Residue replacements in a minibinder against a DUF4279 domain protein

The binder covers a stretch of β-strands on a DUF4279 domain-containing protein from Cystobacterineae, along with neighbouring loop and helix residues. Acidic side chains lie among hydrophobic and aromatic ones on this surface. Every structure and every change in binding described here is a prediction, not a measurement.

Target sequence: MTHFLNIDLELRGTTGVRELVQALEPSMLVLRVTDTEASLEHREQPQSVEEGLHWLVQVVENLPAEARRHWDACEARTMDVGIQADSQPLATLFPVSRDAMAALLRIGAELLFTVYAPITDRPTRFDGKGA

Starting binder, 77 residues: MSEEEELKEVYRKLRQILFLFKKELEKTGNLEEALEVLLEYIEYIIEKYPKHKDDIEKYVPIAKEKAKQIYERWKKQ

Folding the sequences together gives this model.
């Protein structure tokens, strides 16, 4: 079944990235960080695209003013929605409301969808090992 | 491929493990069987990207906590 995975927050900037990540860390899991880039995800697992977007916007809007200036200074602020494709069903819907779109605009964030091809390289060890 | 590019590919694969967990949970109704699928895929990723073993292992407790959240929500349905 085609399935919503999560939303990764992808950041790129020239200054203040590490300081911003430090301020996000109480609410976010840090996957990677450099002086100019970061990838994070929310500590809670969202059940829908809509819910996940609202949670991430809320994290940003709750930042202290200094950290919010670092957010605003980023060159790119991307909400990367991950979707795992499957052969069934024919279509799967992931609604994003006008309220979620307005929330993204308030923080200057972009929306990106990453759609993964169906998984074909399952572990052979699992298939051959009794449980 | 550079080490940084390889790490990005690792995180892309790690993103899929909770899907595999949820799929097995829906199929069997069994938490322990679903966790086995998650852990087997993590071992597969470690075997494919041994230079990143430490980064992958740091994700294991995160994945288990998120799997527990998925399981608790699945039970309510």
């Amino acid at each position: 079944m085609t399935h919503f995975l999560n939303i990764d927050l992808e950041l790129r900037g020239t200054t203040g990235v590490r300081e911003l990540v430090q301020a996000l860390e109480p609410s976010m899991l840090v996957l990677r960080v450099t002086d100019t880039e970061a990838s994070l995800e929310h500590r809670e697992q969202p059940q829908s695209v809509e819910e996940g977007l609202h949670w991430l916007v809320q994290v940003v809007e709750n930042l202290p003013a200094e950290a919010r200036r670092h957010w605003d200074a980023c060159e790119a602020r991307t909400m990367d929605v991950g979707i795992q494709a499957d052969s069934q069903p024919l279509a799967t819907l992931f609604p994003v409301s006008r309220d979620a779109m307005a929330a993204l605009l308030r923080i200057g964030a972009e929306l990106l969808f990453t759609v993964y091809a169906p998984i074909t390289d399952r572990p052979t060890r699992f298939d051959g090992k009794g449980a | 491929m550079s080490e940084e590019e390889e790490l990005k590919e690792v995180y892309r694969k790690l993103r899929q493990i909770l899907f595999l967990f949820k799929k097995e949970l829906e199929k069997t109704g069994n938490l322990e069987e679903a966790l086995e699928v998650l852990l087997e895929y993590i071992e597969y990723i470690i075997e494919k990207y041994p230079k990143h073993k430490d980064d992958i292992e740091k994700y294991v407790p995160i994945a288990k906590e998120k799997a527990k959240q998925i399981y608790e929500r699945w039970k309510k349905q």

Binder helix 1 lies along the strands, meeting target L5, D8, L31, D80 and Y116, and reaches I119 in a target loop. Helix 2 touches target P123 and F126, while helix 3 follows the target from E41 to Q47. Each step makes replacements in the parent, the best binder so far, and is judged against it.

1. F19Y, in helix 1, is predicted to boost binding. Both rings rest against target H3, L5, Q84 and I119, and binder K66 loses a hydrogen bond to target Q45, so the contacts do not explain the gain. A hydroxyl may suit these partly polar surroundings. Y19 is carried forward.

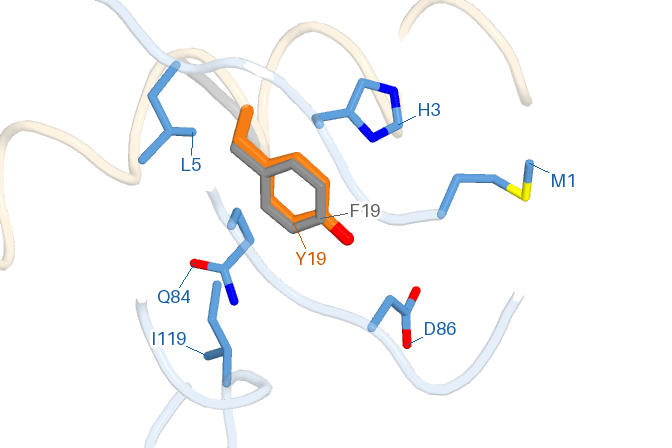
F19Y, with the old side chain in gray, the new one in orange, and target residues including H3, L5, Q84 and I119 in blue. In every panel, a dashed line is a polar contact in that particular model; some don't hold up in repeat predictions, and the text doesn't count them.

2. With R15K in helix 1 and V37M in helix 2, predicted binding is weaker. Binder R15 forms salt bridges with target D8 and D80 and hydrogen bonds to N6, Y116 and the backbone of N6 and D80. Lysine keeps only the bridge to D8. Binder M37 reaches target F126, where valine only grazed R122, but the pair is dropped.

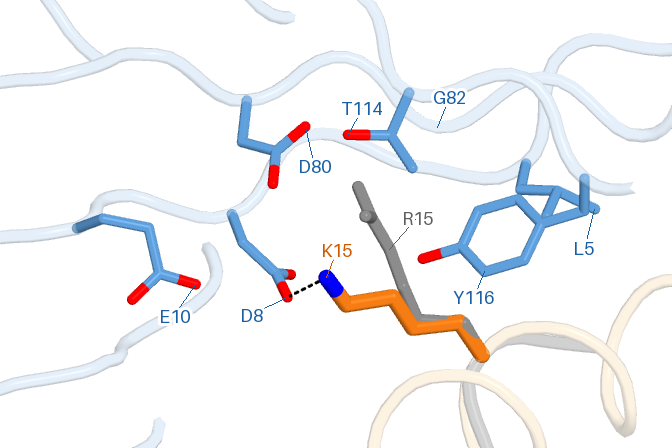
R15K beside target D8, D80 and Y116.

3. R15K is tried alone, and predicted affinity falls. Lysine again holds target D8 but loses D80 and the hydrogen bonds. Positive charge is apparently not enough: arginine's broad guanidinium group can engage several partners across the strands, which lysine's amine seems unable to span.

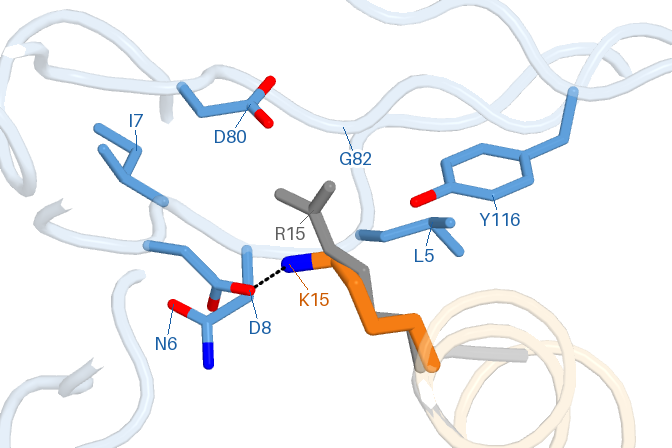
R15K among target N6, D8, D80 and Y116.

4. The predicted effect of R15A with L18N, both in helix 1, is negative. Alanine gives up the whole polar network and only brushes target L5 and Y116. Binder N18 gains a hydrogen bond to target Q45, which leucine hardly reached, while binder Y19 loses contact with target L5. The missing arginine is the likely cause, though the replacements are not tested separately.

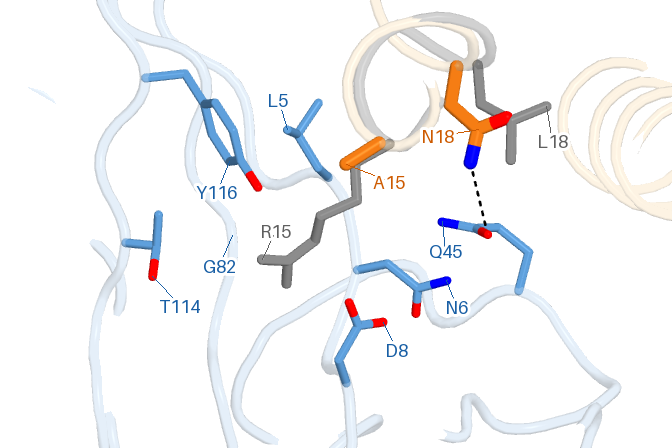
R15A and L18N with target L5, D8, Q45 and Y116.

5. R15F is predicted to diminish binding sharply. The ring lies against target L5, N6, D8, G82 and Y116, but makes none of arginine's salt bridges or hydrogen bonds. Covering an aspartate without supplying a polar partner is probably costly, however well the space is filled.

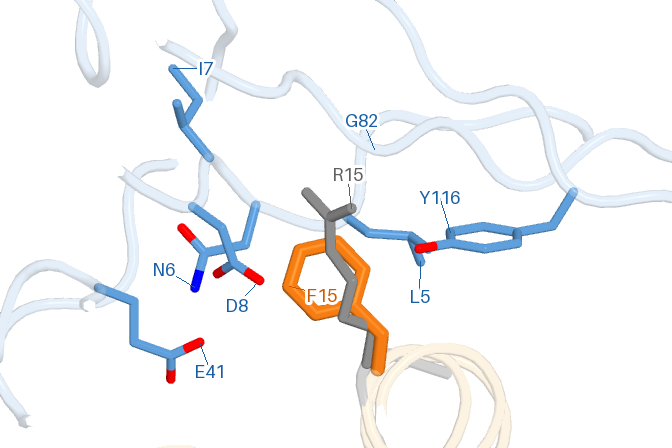
R15F near target L5, N6, D8, G82 and Y116.

6. With R15I, predicted binding is much weaker. The branched side chain touches target L5 and Y116 but offers nothing to D8 or D80. As with phenylalanine, hydrophobic contact appears to be a poor exchange for arginine's polar bonds.

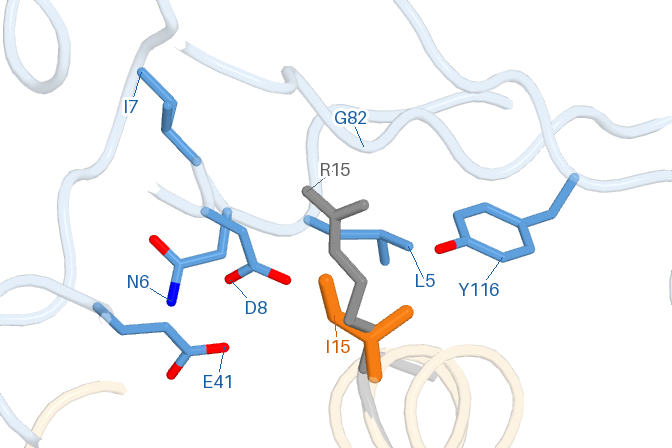
R15I with target L5, D8 and Y116.

7. R15I is combined with Y44F in helix 2, and predicted affinity falls steeply. Binder I15 meets target L5, N6 and Y116, again without the polar network. Binder F44 stays against target D121 and P123 but loses tyrosine's hydrogen bonds to D121. R15I alone already causes a large predicted loss, so the effect of Y44F is unclear.

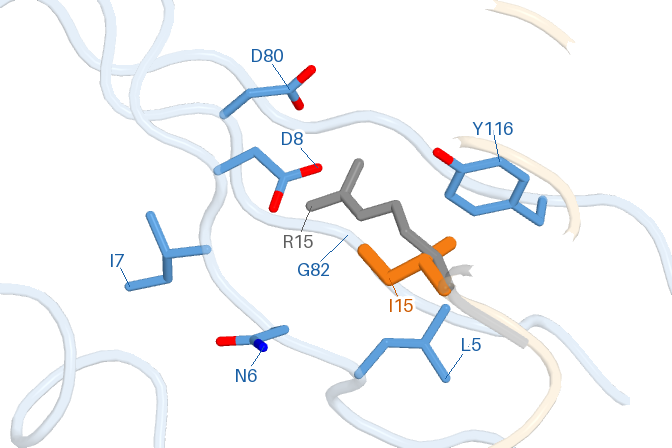
R15I beside target L5, N6, D80 and Y116.

8. L20K, in helix 1, is predicted to be very harmful. Leucine sits against target I119 and R122, whereas lysine makes only glancing contact with I119. The likely costs are lost hydrophobic contact and a positive charge placed near the target's arginine. The parent still carries only F19Y.

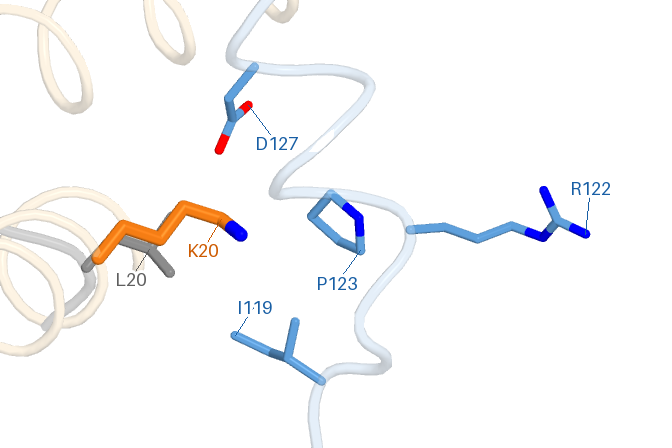
L20K near target I119 and R122.

9. L14R and L20F are made together in helix 1, and predicted affinity rises. Binder L14 had no lasting contact with the target; R14 forms salt bridges with target D8 and E41 and leans on L31. Binder F20 keeps a hydrophobic contact with target I119, though not leucine's contact with R122. The new charge pairing is a plausible contributor, but this step cannot divide the credit. Both replacements enter the parent.

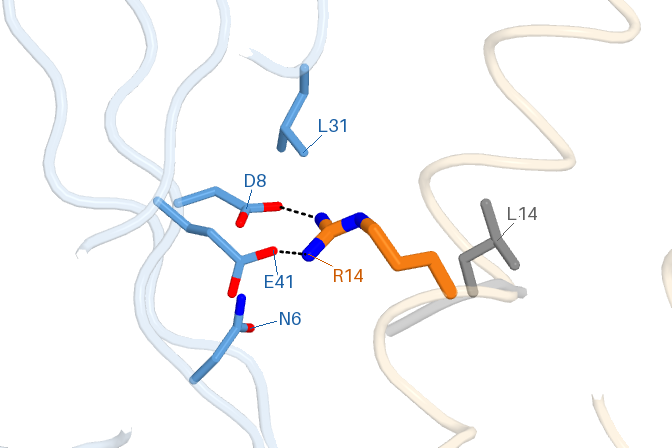
L14R among target N6, D8, L31 and E41.

10. For R12K with K13E, also in helix 1, the predicted effect is positive. Binder K12 keeps the backbone hydrogen bond to target Y116 and trades arginine's packing against that residue for a salt bridge to D80. Position 13 has no stable contact before or after, although glutamate may better suit the nearby target R122. Binder K8, F20 and K66 also gain contacts with target R32, R122 and E41, respectively. Both replacements are kept, their separate contributions unknown.

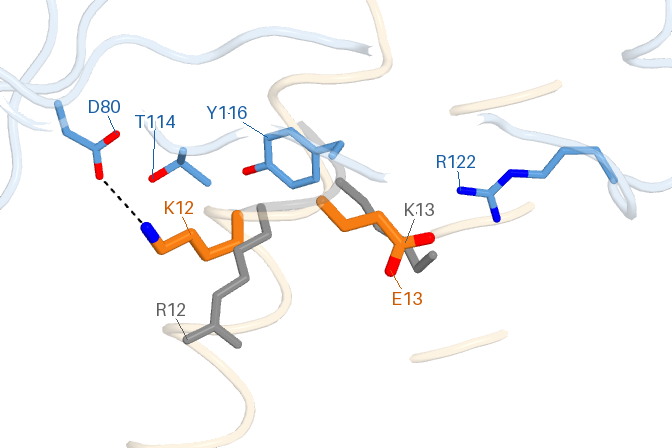
R12K and K13E with target D80, Y116 and R122.

11. K27A in helix 1 and I62L in helix 3 are together predicted to diminish binding. Position 27 makes no persistent target contact in either form, and both isomers at 62 touch target L29. Contacts shift elsewhere, including the loss of a hydrogen bond from binder E26 to target H3, but none clearly explains the result.

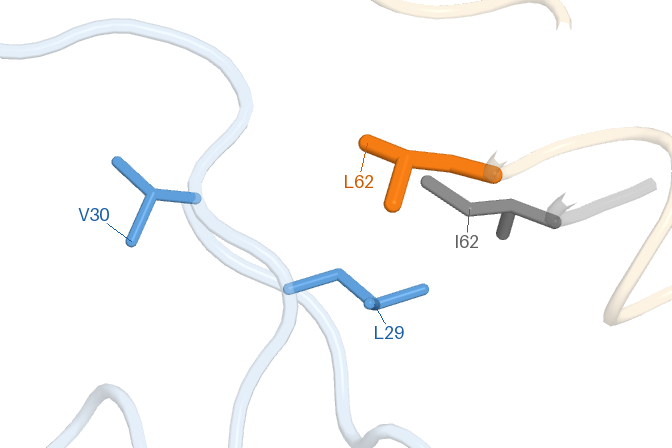
I62L beside target L29 and V30.

12. Y11L, in helix 1, is predicted to be helpful. Tyrosine touched target L31 and hydrogen-bonded to its backbone; leucine gives up that bond and nestles against both L31 and R32. A compact aliphatic side chain may fit this strand better. The gain comes even though binder K12 loses its salt bridge to target D80, and L11 joins the parent.

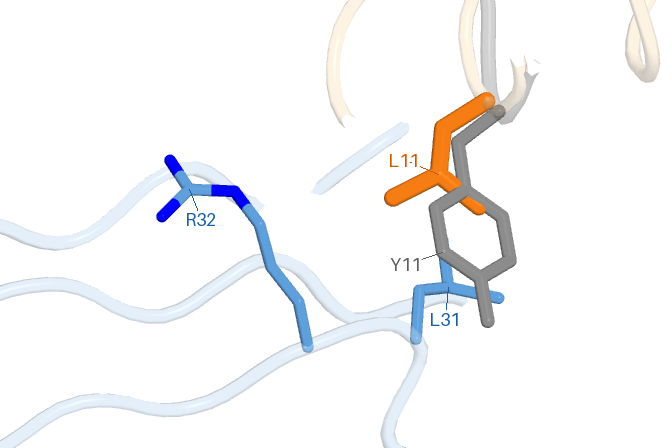
Y11L next to target L31 and R32.

13. Q16L and F20K, both in helix 1, make predicted binding weaker. Binder Q16 hydrogen-bonds to target Q84 and R122; leucine cannot, although it stays against Y116 and adds L5. Binder F20 lies against target I119 and F126 in this parent, while lysine scarcely reaches I119. Either loss could account for the outcome.

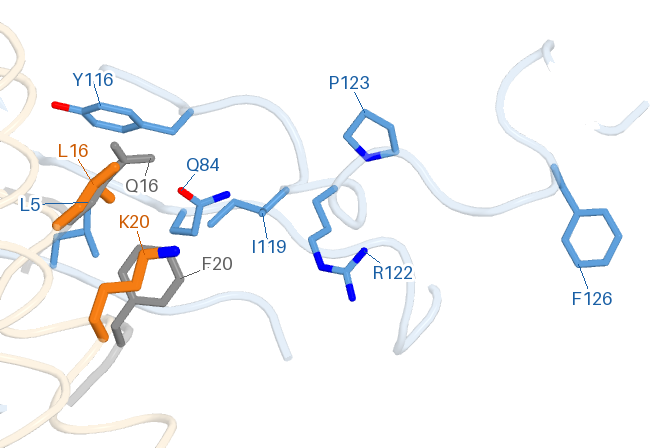
Q16L and F20K with target L5, Q84, Y116, I119, R122 and F126.

14. Y59W and K66L, in helix 3, have a strongly negative predicted effect. Binder Y59 touches target L31 and hydrogen-bonds to E41, whereas tryptophan only skims L31. Binder K66 forms a salt bridge with target E41 and hydrogen bonds to the backbone of H42, R43 and E44; leucine exchanges these for contact with L29. Losing these polar anchors probably loosens helix 3, though neither replacement is isolated.

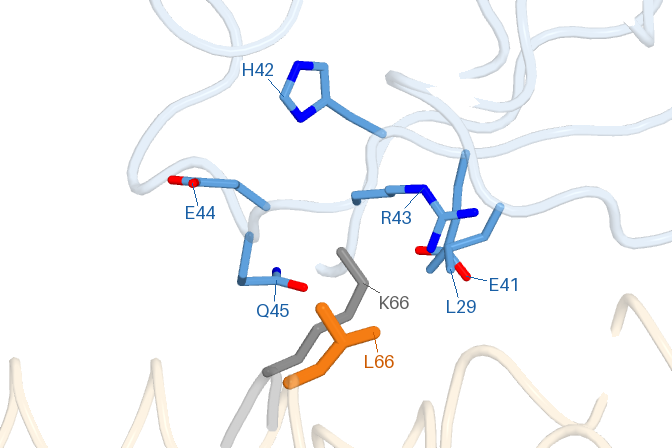
K66L near target L29 and the segment from E41 to Q45.

15. With F20R, predicted affinity falls. Arginine loses the ring's contact with target F126 and only grazes I119. Like lysine, it seems ill suited to a hydrophobic patch bordered by the positive target R122.

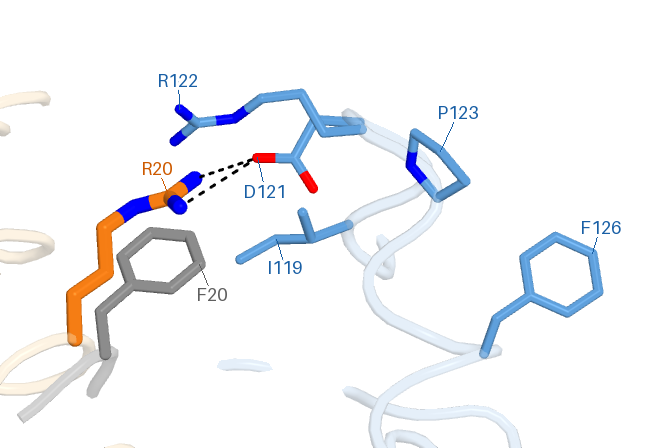
F20R among target I119, R122 and F126.

16. K12Q in helix 1 with Y41F in helix 2 is predicted to be harmless, leaving binding about the same. Binder Q12 touches and hydrogen-bonds to target Y116, in place of lysine's backbone bond. Binder F41 keeps contact with target F126 but loses the hydroxyl's bond to R122. Both positions may be tolerant, or the effects may cancel. The parent is unchanged.

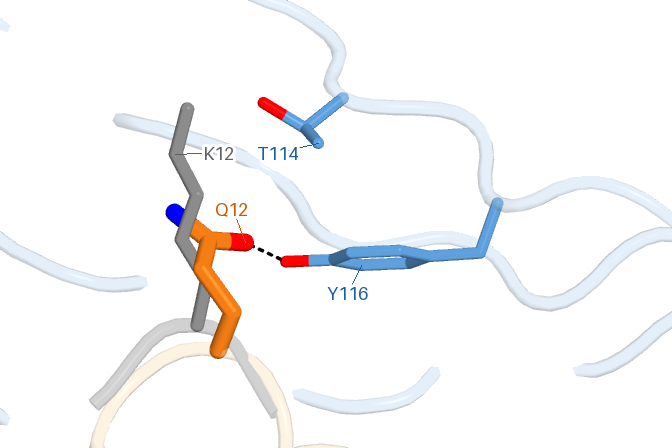
K12Q beside target T114 and Y116.

17. F20L, which restores the starting residue, is predicted to be harmful. Leucine falls short of target F126 and has little contact with I119, and binder K22 and E26 lose their hydrogen bonds to target F4 and H3. The larger ring appears to fit better in this parent, suggesting that L20F contributed in step 9.

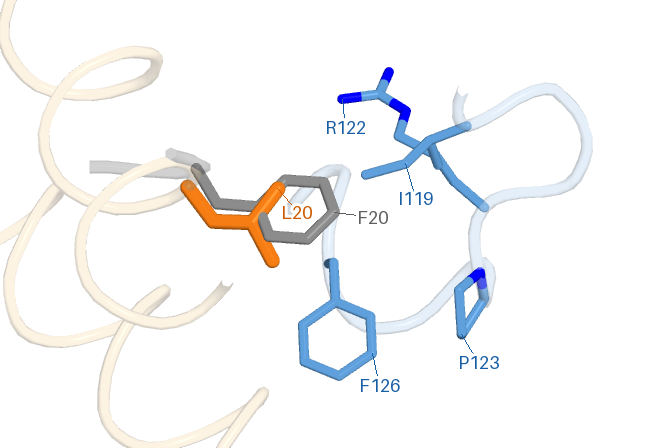
F20L with target I119, R122 and F126.

18. Y19F and F20L restore both starting residues, and predicted binding is weaker. Binder F19 has the same target neighbours as tyrosine, while L20 touches target R122 instead of I119 and F126. Binder K22 also loses its hold on target H3 and F4. The result agrees with the single replacements in steps 1 and 17, and the parent stands.

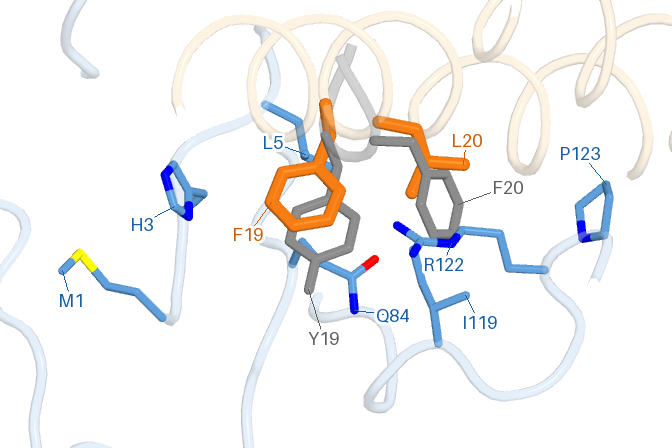
Y19F and F20L near target H3, L5, Q84, I119 and R122.

The best design comes from step 12. It carries Y11L, R12K, K13E, L14R, F19Y and L20F. Its predicted binding is much stronger than that of the starting binder, and its interface is modelled with confidence.

Final binder: MSEEEELKEVLKERRQILYFFKKELEKTGNLEEALEVLLEYIEYIIEKYPKHKDDIEKYVPIAKEKAKQIYERWKKQ

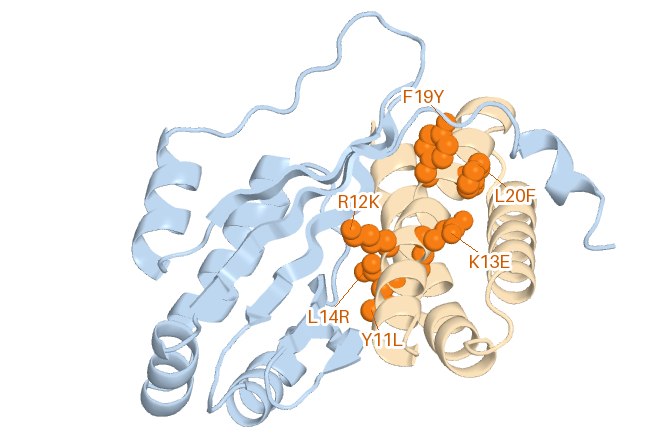
The whole final complex, with the target in pale blue, the binder in pale orange, and side chains that differ from the start as orange spheres.

The predictions favor a binder that meets the target's acidic strands with arginine. Binder R15 is the clearest case, linking target D8, D80 and N6; lysine there diminishes predicted binding, and bulky hydrophobic residues diminish it greatly. Binder R14 extends the network to target E41, though it was introduced only as part of a pair.

Around this polar core, the predictions favor leucine at binder position 11 against target L31 and R32, tyrosine at 19 against target H3, L5, Q84 and I119, and phenylalanine at 20 against target I119 and F126. Paired replacements suggest keeping binder Q16, Y59 and K66 for their hydrogen bonds, with K66 also pairing with target E41. Binder positions 12 and 41 may allow some freedom. The changes to avoid are replacing R15, putting a positive charge at 20, and stripping the polar contacts from 59 and 66 together.